Substitutions in an antibody Fv directed at UPF0102 protein ZBT109_0891

The surface covered by this antibody Fv lay along one helix of UPF0102 protein ZBT109_0891, from Pseudomonadota, and extended over neighboring loops and the C-terminal tail. The helix offered aliphatic side chains interspersed with glutamines, while a loop and the tail presented aspartates. Every structure and binding outcome described here came from computation, and none from measurement.

Target sequence: MGTLPARPSDTGPAHISVVTPPPLPAPRGRALGQRMETLACRYLERHGLQLRTRNHHARYGELDLVMTDRDTCVFVEVRYRQHSQHGSPFDSVTPRKQQRLILAAQHYLMQHALDMPCRFDIIGLSGTVQAPDITWMRHAFDAC

Starting Fv: VH: QVQLKESGPGLVAPSQSLSITCTVSGFSLTSYGVNWVRQPPGKGLEWLGMISYSGTTYYNSALKSRLSISKDNSKSQVFLKMNSLHTDDTARYYCARVKQLRMDYWGQGTTLTVSS VL: DIQMTQSPASLSASVGETVTITCRASGNIGYGLAWYQQKQGKSPQLLVYYVNKLEDGVPSRFSGSGSGTQYSLKINSLQPEDFGSYYCQHSLLYKGTFGGGTKLEIK

Computed backbone of the complex, before any changes:
């Protein structure tokens, strides 16, 4: 399947305590979404992409991540399911959702005066924040 | 510098098939899509279809059953095929480079006449 | 497919006049609206994209506007080289449709 496991982002020095602390509560709602976007962003950066913007709000929709991959502007939809009970996270991008994402991307390109090739990618995350299973669908659909 | 050039048969009989080649230079077909547009004599522009940089094809719904667009990235060529030609298919046929929902470079066009 | 209704179909005007050409879309087309100019016997040329962005080299007397389903191209202070045909086109979801065209003739 080619999904690369995310590296843990915690690279600090060895922790002093031998006592196992209780696990932190799982983030919920907005905090969970922000954590998942951060994990997706770090994953893409490890693969050579550079961040332009997070959470760009446009009239027709919102763009989760806007990245650069060499000479290409990459719009990234981040999808998270705590449990994969139903198909792939990629199955839920409907034609109407695609249309709204394309319009938001056009607005972003216009607003920032970008004249670059572009594409849409999807990052699907499952599992826990501490051990996410990350799947990257490149060129999920045309953006421009 | 970006260029597109259409090449086709010129004259074809009704009920036959058309094949037109668009040869491009100055850009990669893996970075830009190509639209096909035609213009009957004295009439307006009619969009026929598009092949995206990723190879996905989109067609004018009224013509979809008769159209096929393909490309060869390594040869820098895009192909338009149209079956079951009518005299109404007489037109000038253009290919144009697609850049972010616009056609910034156009070929000079090639004329197709459908006549017995 | 979205239909584009362009008006007027023909227009006569003098050098120095200001004219406006309109397009109405049968559904919301967002920022995916472009305008093309075609001079007699020549290929179309891009004038305006993303509704109101001028292509490089296009004079500032051209301007586009609109949103939703209604769009306009305005040409201030017409010049002799502006006479010809004009087409709007949408490309939402990569299915392009042209308006019927406007033939702009010298009066």
């Amino acid at each position: 399947m080619g999904t690369l496991p995310a590296r843990p982002s915690d690279t600090g020095p060895a922790h002093i305590s031998v006592v196992t602390p209780p696990p932190l509560p799982a983030p919920r709602g907005r905090a969970l979404g922000q954590r998942m976007e951060t994990l997706a962003c770090r994953y893409l950066e490890r693969h050579g992409l550079q961040l332009r913007t997070r959470n760009h709000h446009a009239r027709y929709g919102e763009l989760d991540l806007v990245m650069t991959d060499r000479d290409t502007c990459v719009f990234v939809e981040v999808r998270y399911r705590q449990h994969s009970q139903h198909g792939s996270p990629f199955d839920s991008v409907t034609p109407r959702k695609q249309q709204r994402l394309i319009l938001a991307a056009q607005h972003y390109l216009m607003q920032h005066a970008l004249d670059m090739p572009c594409r849409f990618d999807i990052i699907g995350l499952s599992g826990t924040v501490q051990a996410p299973d990350i799947t990257w669908m490149r060129h999920a659909f045309d953006a421009c | 510098q970006v260029q597109l050039k259409e090449s086709g048969p010129g004259l074809v009989a009704p009920s036959q098939s058309l094949s037109i080649t668009c040869t491009v230079s100055g850009f990669s077909l893996t970075s830009y899509g190509v639209n096909w547009v035609r213009q009957p004599p004295g009439k307006g522009l009619e969009w026929l279809g598009m092949i995206s940089y990723s190879g996905t094809t989109y067609y004018n719904s009224a013509l979809k059953s008769r159209l096929s667009i393909s490309k060869d990235n390594s040869k820098s060529q895009v192909f338009l095929k149209m079956n079951s030609l009518h005299t109404d298919d007489t037109a000038r046929y253009y290919c144009a480079r697609v850049k972010q929902l616009r056609m910034d470079y156009w070929g000079q066009g090639t004329t197709l006449t459908v006549s017995s | 497919d979205i239909q584009m209704t362009q008006s007027p179909a023909s227009l006569s005007a003098s050098v120095g006049e200001t004219v406006t050409i309109t397009c109405r879309a049968s559904g919301n087309i967002g920022y995916g609206l472009a305008w093309y100019q075609q001079k007699q016997g020549k290929s179309p040329q891009l004038l305006v994209y993303y509704v109101n962005k001028l292509e490089d080299g296009v004079p500032s007397r051209f301007s586009g506007s609109g949103s939703g389903t209604q769009y306009s191209l305005k040409i201030n202070s017409l010049q002799p080289e502006d006479f010809g045909s004009y087409y709007c086109q949408h490309s939402l979801l990569y299915k392009g449709t042209f308006g019927g065209g406007t033939k702009l003739e010298i009066k």

Residues were numbered sequentially along each chain, without an antibody numbering scheme. At the start, heavy-chain CDR-H2 hydrogen-bonded to target D142, and heavy-chain K99 and R102 formed salt bridges with target D115. The light-chain loops lay mainly against the helix, with light-chain Y94 reaching the tail.

1. Heavy-chain Y53R and light-chain Y94D were made together, and computed binding went down relative to the starting Fv. Heavy-chain Y53 had hydrogen-bonded to the backbone of target C118, while light-chain Y94 had rested on target I102 and hydrogen-bonded to the tail backbone from D142 to C144. The new complex could not be modelled reliably. An aspartate near target D142 may have been repelled, but its effect could not be separated from that of the arginine.

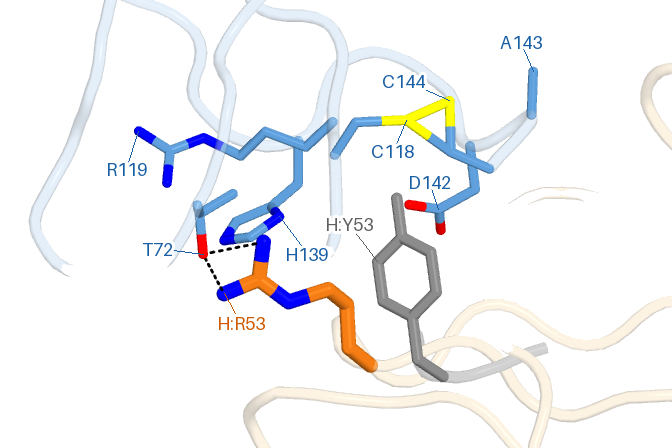
Heavy-chain Y53R near target C118, H139 and D142, with the old side chain in gray, the new one in orange and target residues in blue. These views use one predicted model apiece and draw its polar contacts as dashes; the text counts only contacts that most of the models share.

2. Light-chain Y31N and G32E, also made in the starting Fv, were predicted to destabilize the complex greatly. The tyrosine had lain against target Y60, H107 and M110, and the glycine had just grazed target Q106. No dependable binding geometry emerged. Plausibly, asparagine covered too little of this patch, or glutamate needed room that was unavailable beside the helix.

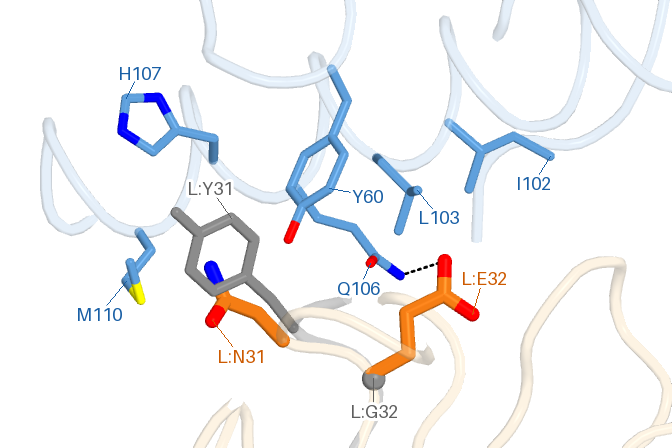
Light-chain Y31N and G32E with target Y60, Q106, H107 and M110.

3. The design combining heavy-chain S52R and R102K with light-chain G32R underperformed the start in silico by a wide margin. Heavy-chain S52 had hydrogen-bonded to target D142, and heavy-chain R102 had paired with target D115. The new contacts were too uncertain to read. Lysine preserved the positive charge, so crowding by arginines at two formerly small positions seemed the likelier cause.

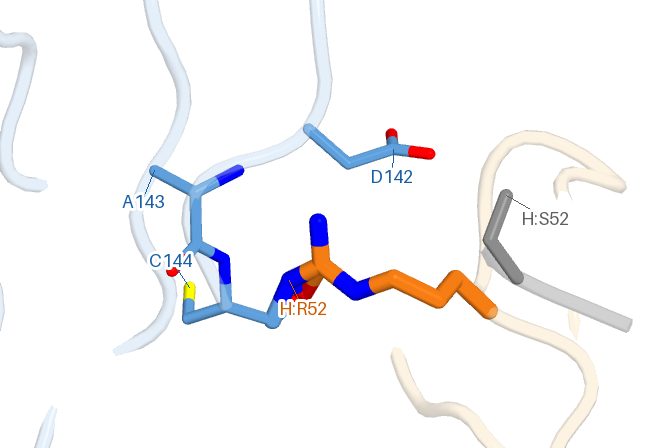
Heavy-chain S52R beside target D142, A143 and C144.

4. With light-chain I29V, Y31K and L92N, computed binding went down, and the starting Fv remained the best design so far. Light-chain L92 had packed against target L103, which light-chain I29 only brushed. The Fv could not be placed with confidence, but exchanging both a leucine and an aromatic ring for polar side chains probably removed useful nonpolar contact along the helix.

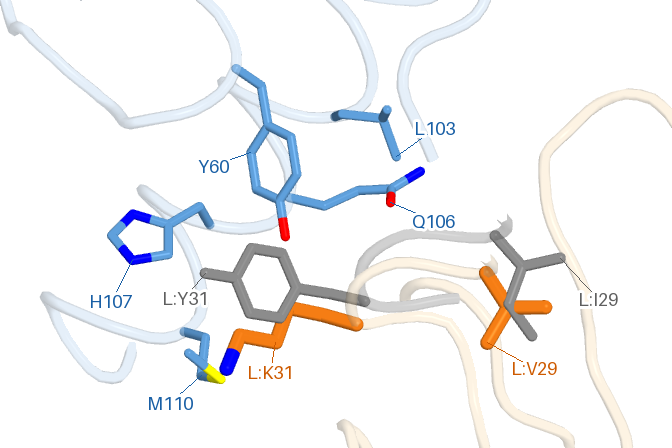
Light-chain Y31K and I29V with target Y60, L103, Q106 and M110.

5. Heavy-chain Y53I and Q100F, together with light-chain N28D, left computed binding about the same. The isoleucine traded a hydrogen bond to target C118 for packing against target H139. The phenylalanine gave up a hydrogen bond to the backbone of target M116 but settled among target I102, A105, Q106, L109, C118 and A143. The aspartate gained a salt bridge to target R59 and a hydrogen bond to target Y60. These gains may have been offset by the lost backbone bonds, and the substitutions were not kept.

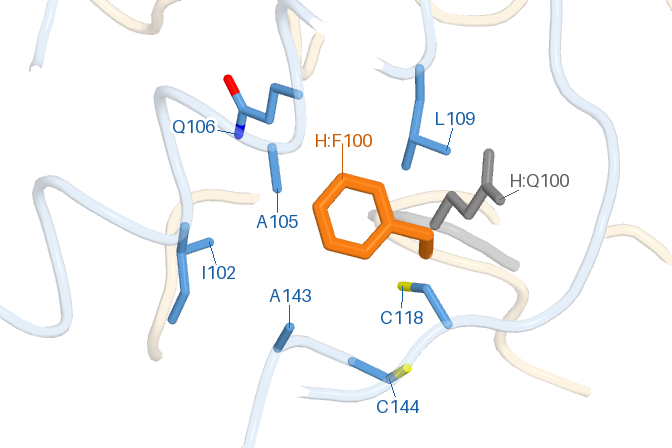
Heavy-chain Q100F among target I102, A105, Q106, L109 and C118.

6. Heavy-chain S31L and L101F were predicted to stabilize the complex greatly compared with the start. The new leucine packed against target P117, which serine had scarcely reached, and heavy-chain Y32 joined it there. Heavy-chain F101 kept the old contact with target Q106 and added target I102, A143 and C144, spanning helix and tail. Greater nonpolar burial probably outweighed the loss of the hydrogen bond from heavy-chain Y53 to target C118, although neither substitution was tested alone. Both were carried forward.

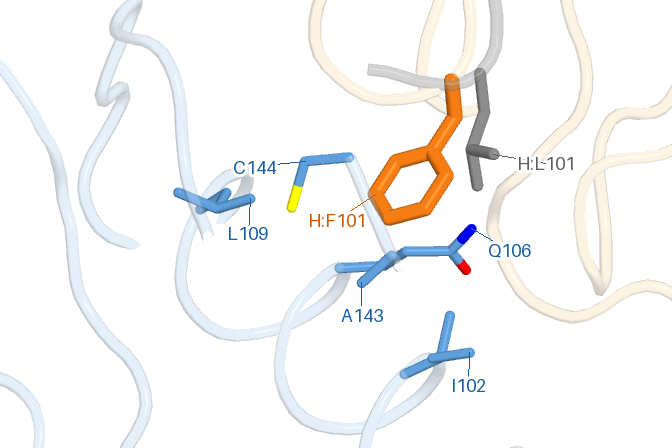
Heavy-chain L101F with target I102, Q106, A143 and C144.

7. Adding heavy-chain V98K and light-chain I29V and V51A made computed binding go up again. The lysine reached target C144, whereas valine had made no lasting contact, so its length may have helped. Light-chain V29 remained marginal, and light-chain A51 had no stable target partner. Elsewhere, light-chain N28 met target Y60, the light-chain G32 backbone bonded to target Q106, and target D142 gained a hydrogen bond from heavy-chain Y53 while losing those from heavy-chain Y58 and light-chain Y94. Credit could not be apportioned, and all three substitutions were kept.

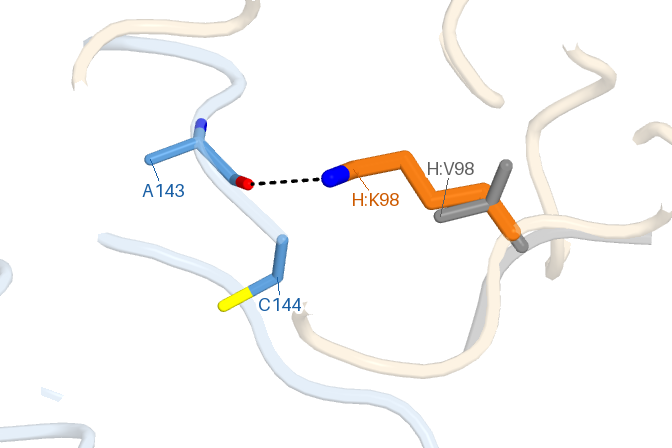
Heavy-chain V98K beside target A143 and C144.

8. The design with heavy-chain Y53S and light-chain Y94G outperformed design 7 in silico. The heavy-chain tyrosine had contacted target R119, H139 and D142, and the light-chain tyrosine target Q98, F141, D142 and A143. Their replacements hardly met the target, so direct contacts did not explain the gain. Removing the rings may have let neighbors settle, since heavy-chain Y58 now hydrogen-bonded to the backbone of target D142, and the light-chain N28 backbone to target Q99. This became the best design so far.

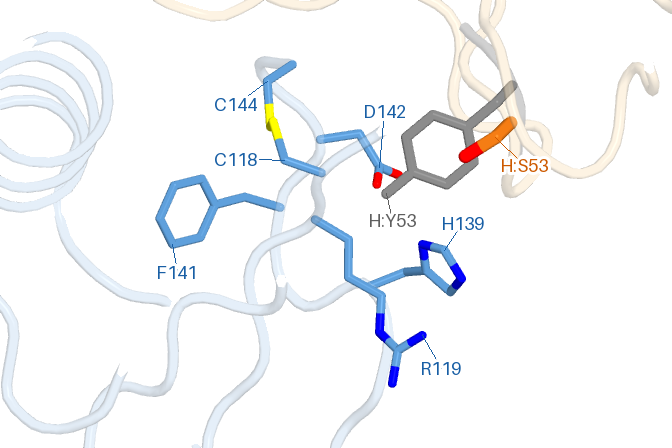
Heavy-chain Y53S near target R119, H139 and D142.

9. Light-chain Y31D and Y50V were predicted to destabilize the complex relative to design 8. Both tyrosines had packed against target M110 and engaged target Q106, with light-chain Y31 also covering target Y60. Aspartate retained only the methionine contact, and valine barely reached that residue. The Fv shifted, and new heavy-chain hydrogen bonds to target D142 apparently did not compensate for the lost aromatic packing.

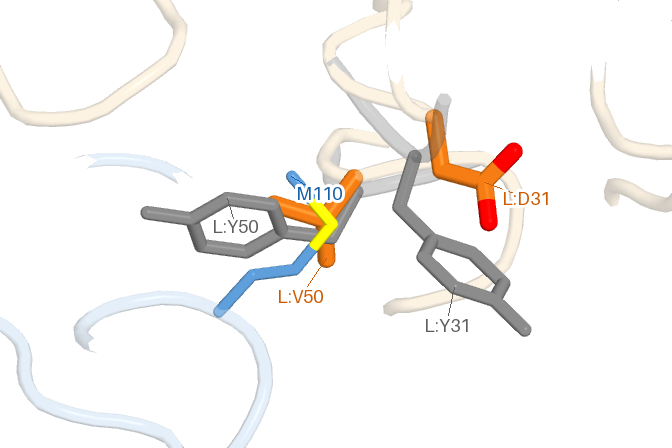
Light-chain Y31D and Y50V near target M110, with the old binder superimposed on the new pose.

10. Computed binding went down when heavy-chain S52N and light-chain G30S were introduced into design 8. Asparagine preserved the packing and hydrogen bond to target D142, and light-chain S30, like the glycine, only skimmed the helix. The losses lay nearby: the backbone hydrogen bonds from light-chain N28 and Y31 to target Q99 and Q106, and the packing of light-chain L92 against target I102. Replacing the glycine may have altered the shape of CDR-L1.

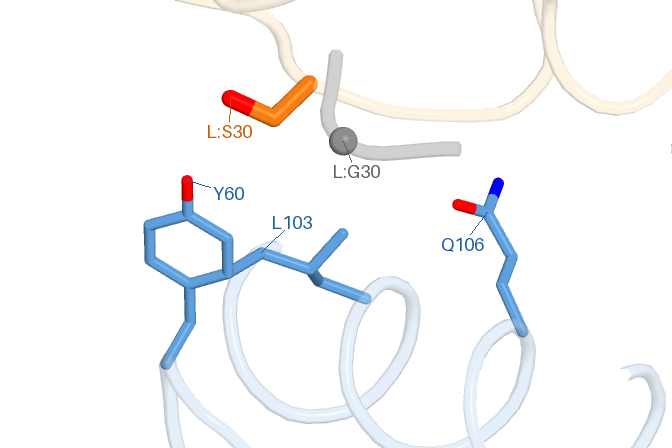
Light-chain G30S with target Y60, L103 and Q106.

11. Pairing heavy-chain Y58K with light-chain G30S gave a design that severely underperformed design 8 in silico. The tyrosine had packed against target D142 and bonded to its backbone, whereas lysine found no steady partner despite its complementary charge. The Fv moved, heavy-chain K98 lost target C144, and heavy-chain F101 lost target I102 and C144. The larger drop than in design 10, which shared the serine, suggested that heavy-chain Y58 helped position the Fv.

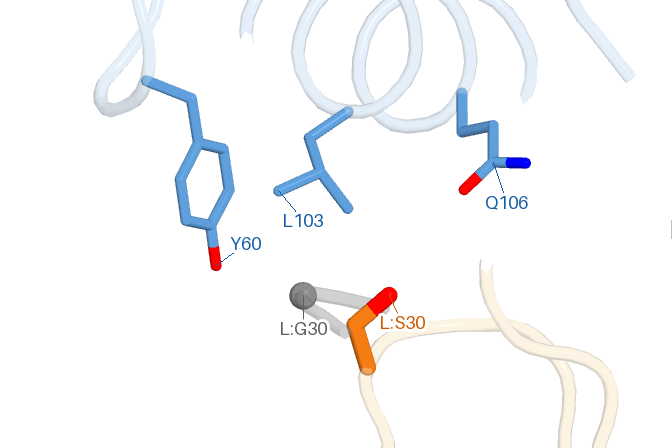
Light-chain G30S shown against target Y60, L103 and Q106.

12. Heavy-chain Y32L and light-chain G94T sent computed binding down from that of design 8. Leucine maintained the contact with target P117, and threonine added packing against target D142 and A143. However, heavy-chain Y58 lost its hydrogen bond to the backbone of target D142. A side chain at light-chain position 94 may have interfered with that bond, consistent with design 8, though the leucine could also have contributed.

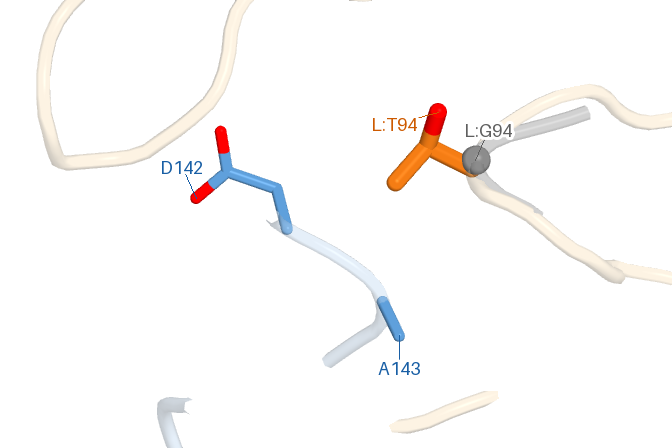
Light-chain G94T beside target D142 and A143.

13. Heavy-chain F101I with light-chain G30L was predicted to destabilize the complex, leaving design 8 in place. Isoleucine touched only target Q106, abandoning the ring's span from helix to tail. The leucine gained contacts with target Y60, L103 and Q106, but the Fv shifted and light-chain N28 lost its hold on target Y60 and Q99. Either the missing ring or the bulkier light-chain loop could have been responsible.

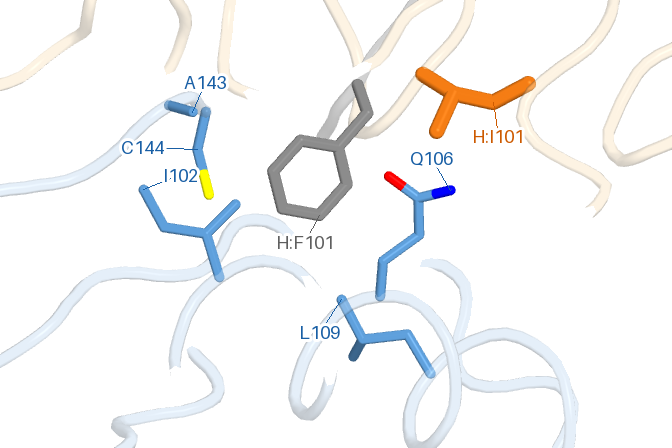
Heavy-chain F101I with target I102, Q106, A143 and C144.

14. The design carrying heavy-chain S53D and light-chain V29Q underperformed the best design so far in silico. The serine had only brushed target H139, whereas aspartate brought a negative charge close to target D142, and heavy-chain Y58 again lost its bond to that residue's backbone. Glutamine remained as peripheral as valine, making charge repulsion the more plausible explanation.

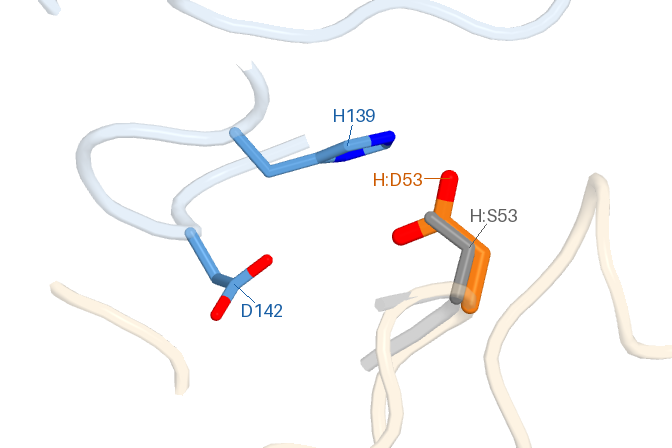
Heavy-chain S53D near target H139 and D142.

Design 8 was the best overall, with computed binding far above that of the start. It carried heavy-chain S31L, Y53S, V98K and L101F, and light-chain I29V, V51A and Y94G.

Final Fv: VH: QVQLKESGPGLVAPSQSLSITCTVSGFSLTLYGVNWVRQPPGKGLEWLGMISSSGTTYYNSALKSRLSISKDNSKSQVFLKMNSLHTDDTARYYCARKKQFRMDYWGQGTTLTVSS VL: DIQMTQSPASLSASVGETVTITCRASGNVGYGLAWYQQKQGKSPQLLVYYANKLEDGVPSRFSGSGSGTQYSLKINSLQPEDFGSYYCQHSLLGKGTFGGGTKLEIK

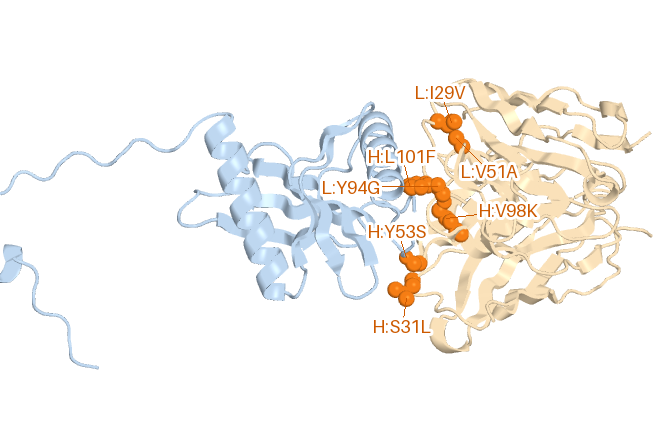
The final complex, with the target in pale blue, the binder in pale orange and side chains that differ from the start as orange spheres.

The predictions favored a binder that held the target's helix and tail together, although substitutions were always tested in groups and individual preferences remained inferences. The favored heavy chain placed aromatic F101 between those segments, long K98 against target C144, and L31 and Y32 over target P117. It met target D142 with the neutral hydroxyl-bearing residues S52, S54, T56 and Y58, target D115 with basic K99 and R102, and the adjacent target backbone with Q100. The favored light chain laid aromatic Y31 and Y50 on target M110 and aliphatic L92 and L93 on target I102, with glycine at light-chain positions 30, 32 and 94. A small, neutral serine suited heavy-chain position 53. The predictions argued against acidic side chains near target D142, added bulk at those glycines, and loss of the rings at heavy-chain positions 58 and 101 or light-chain positions 31 and 50.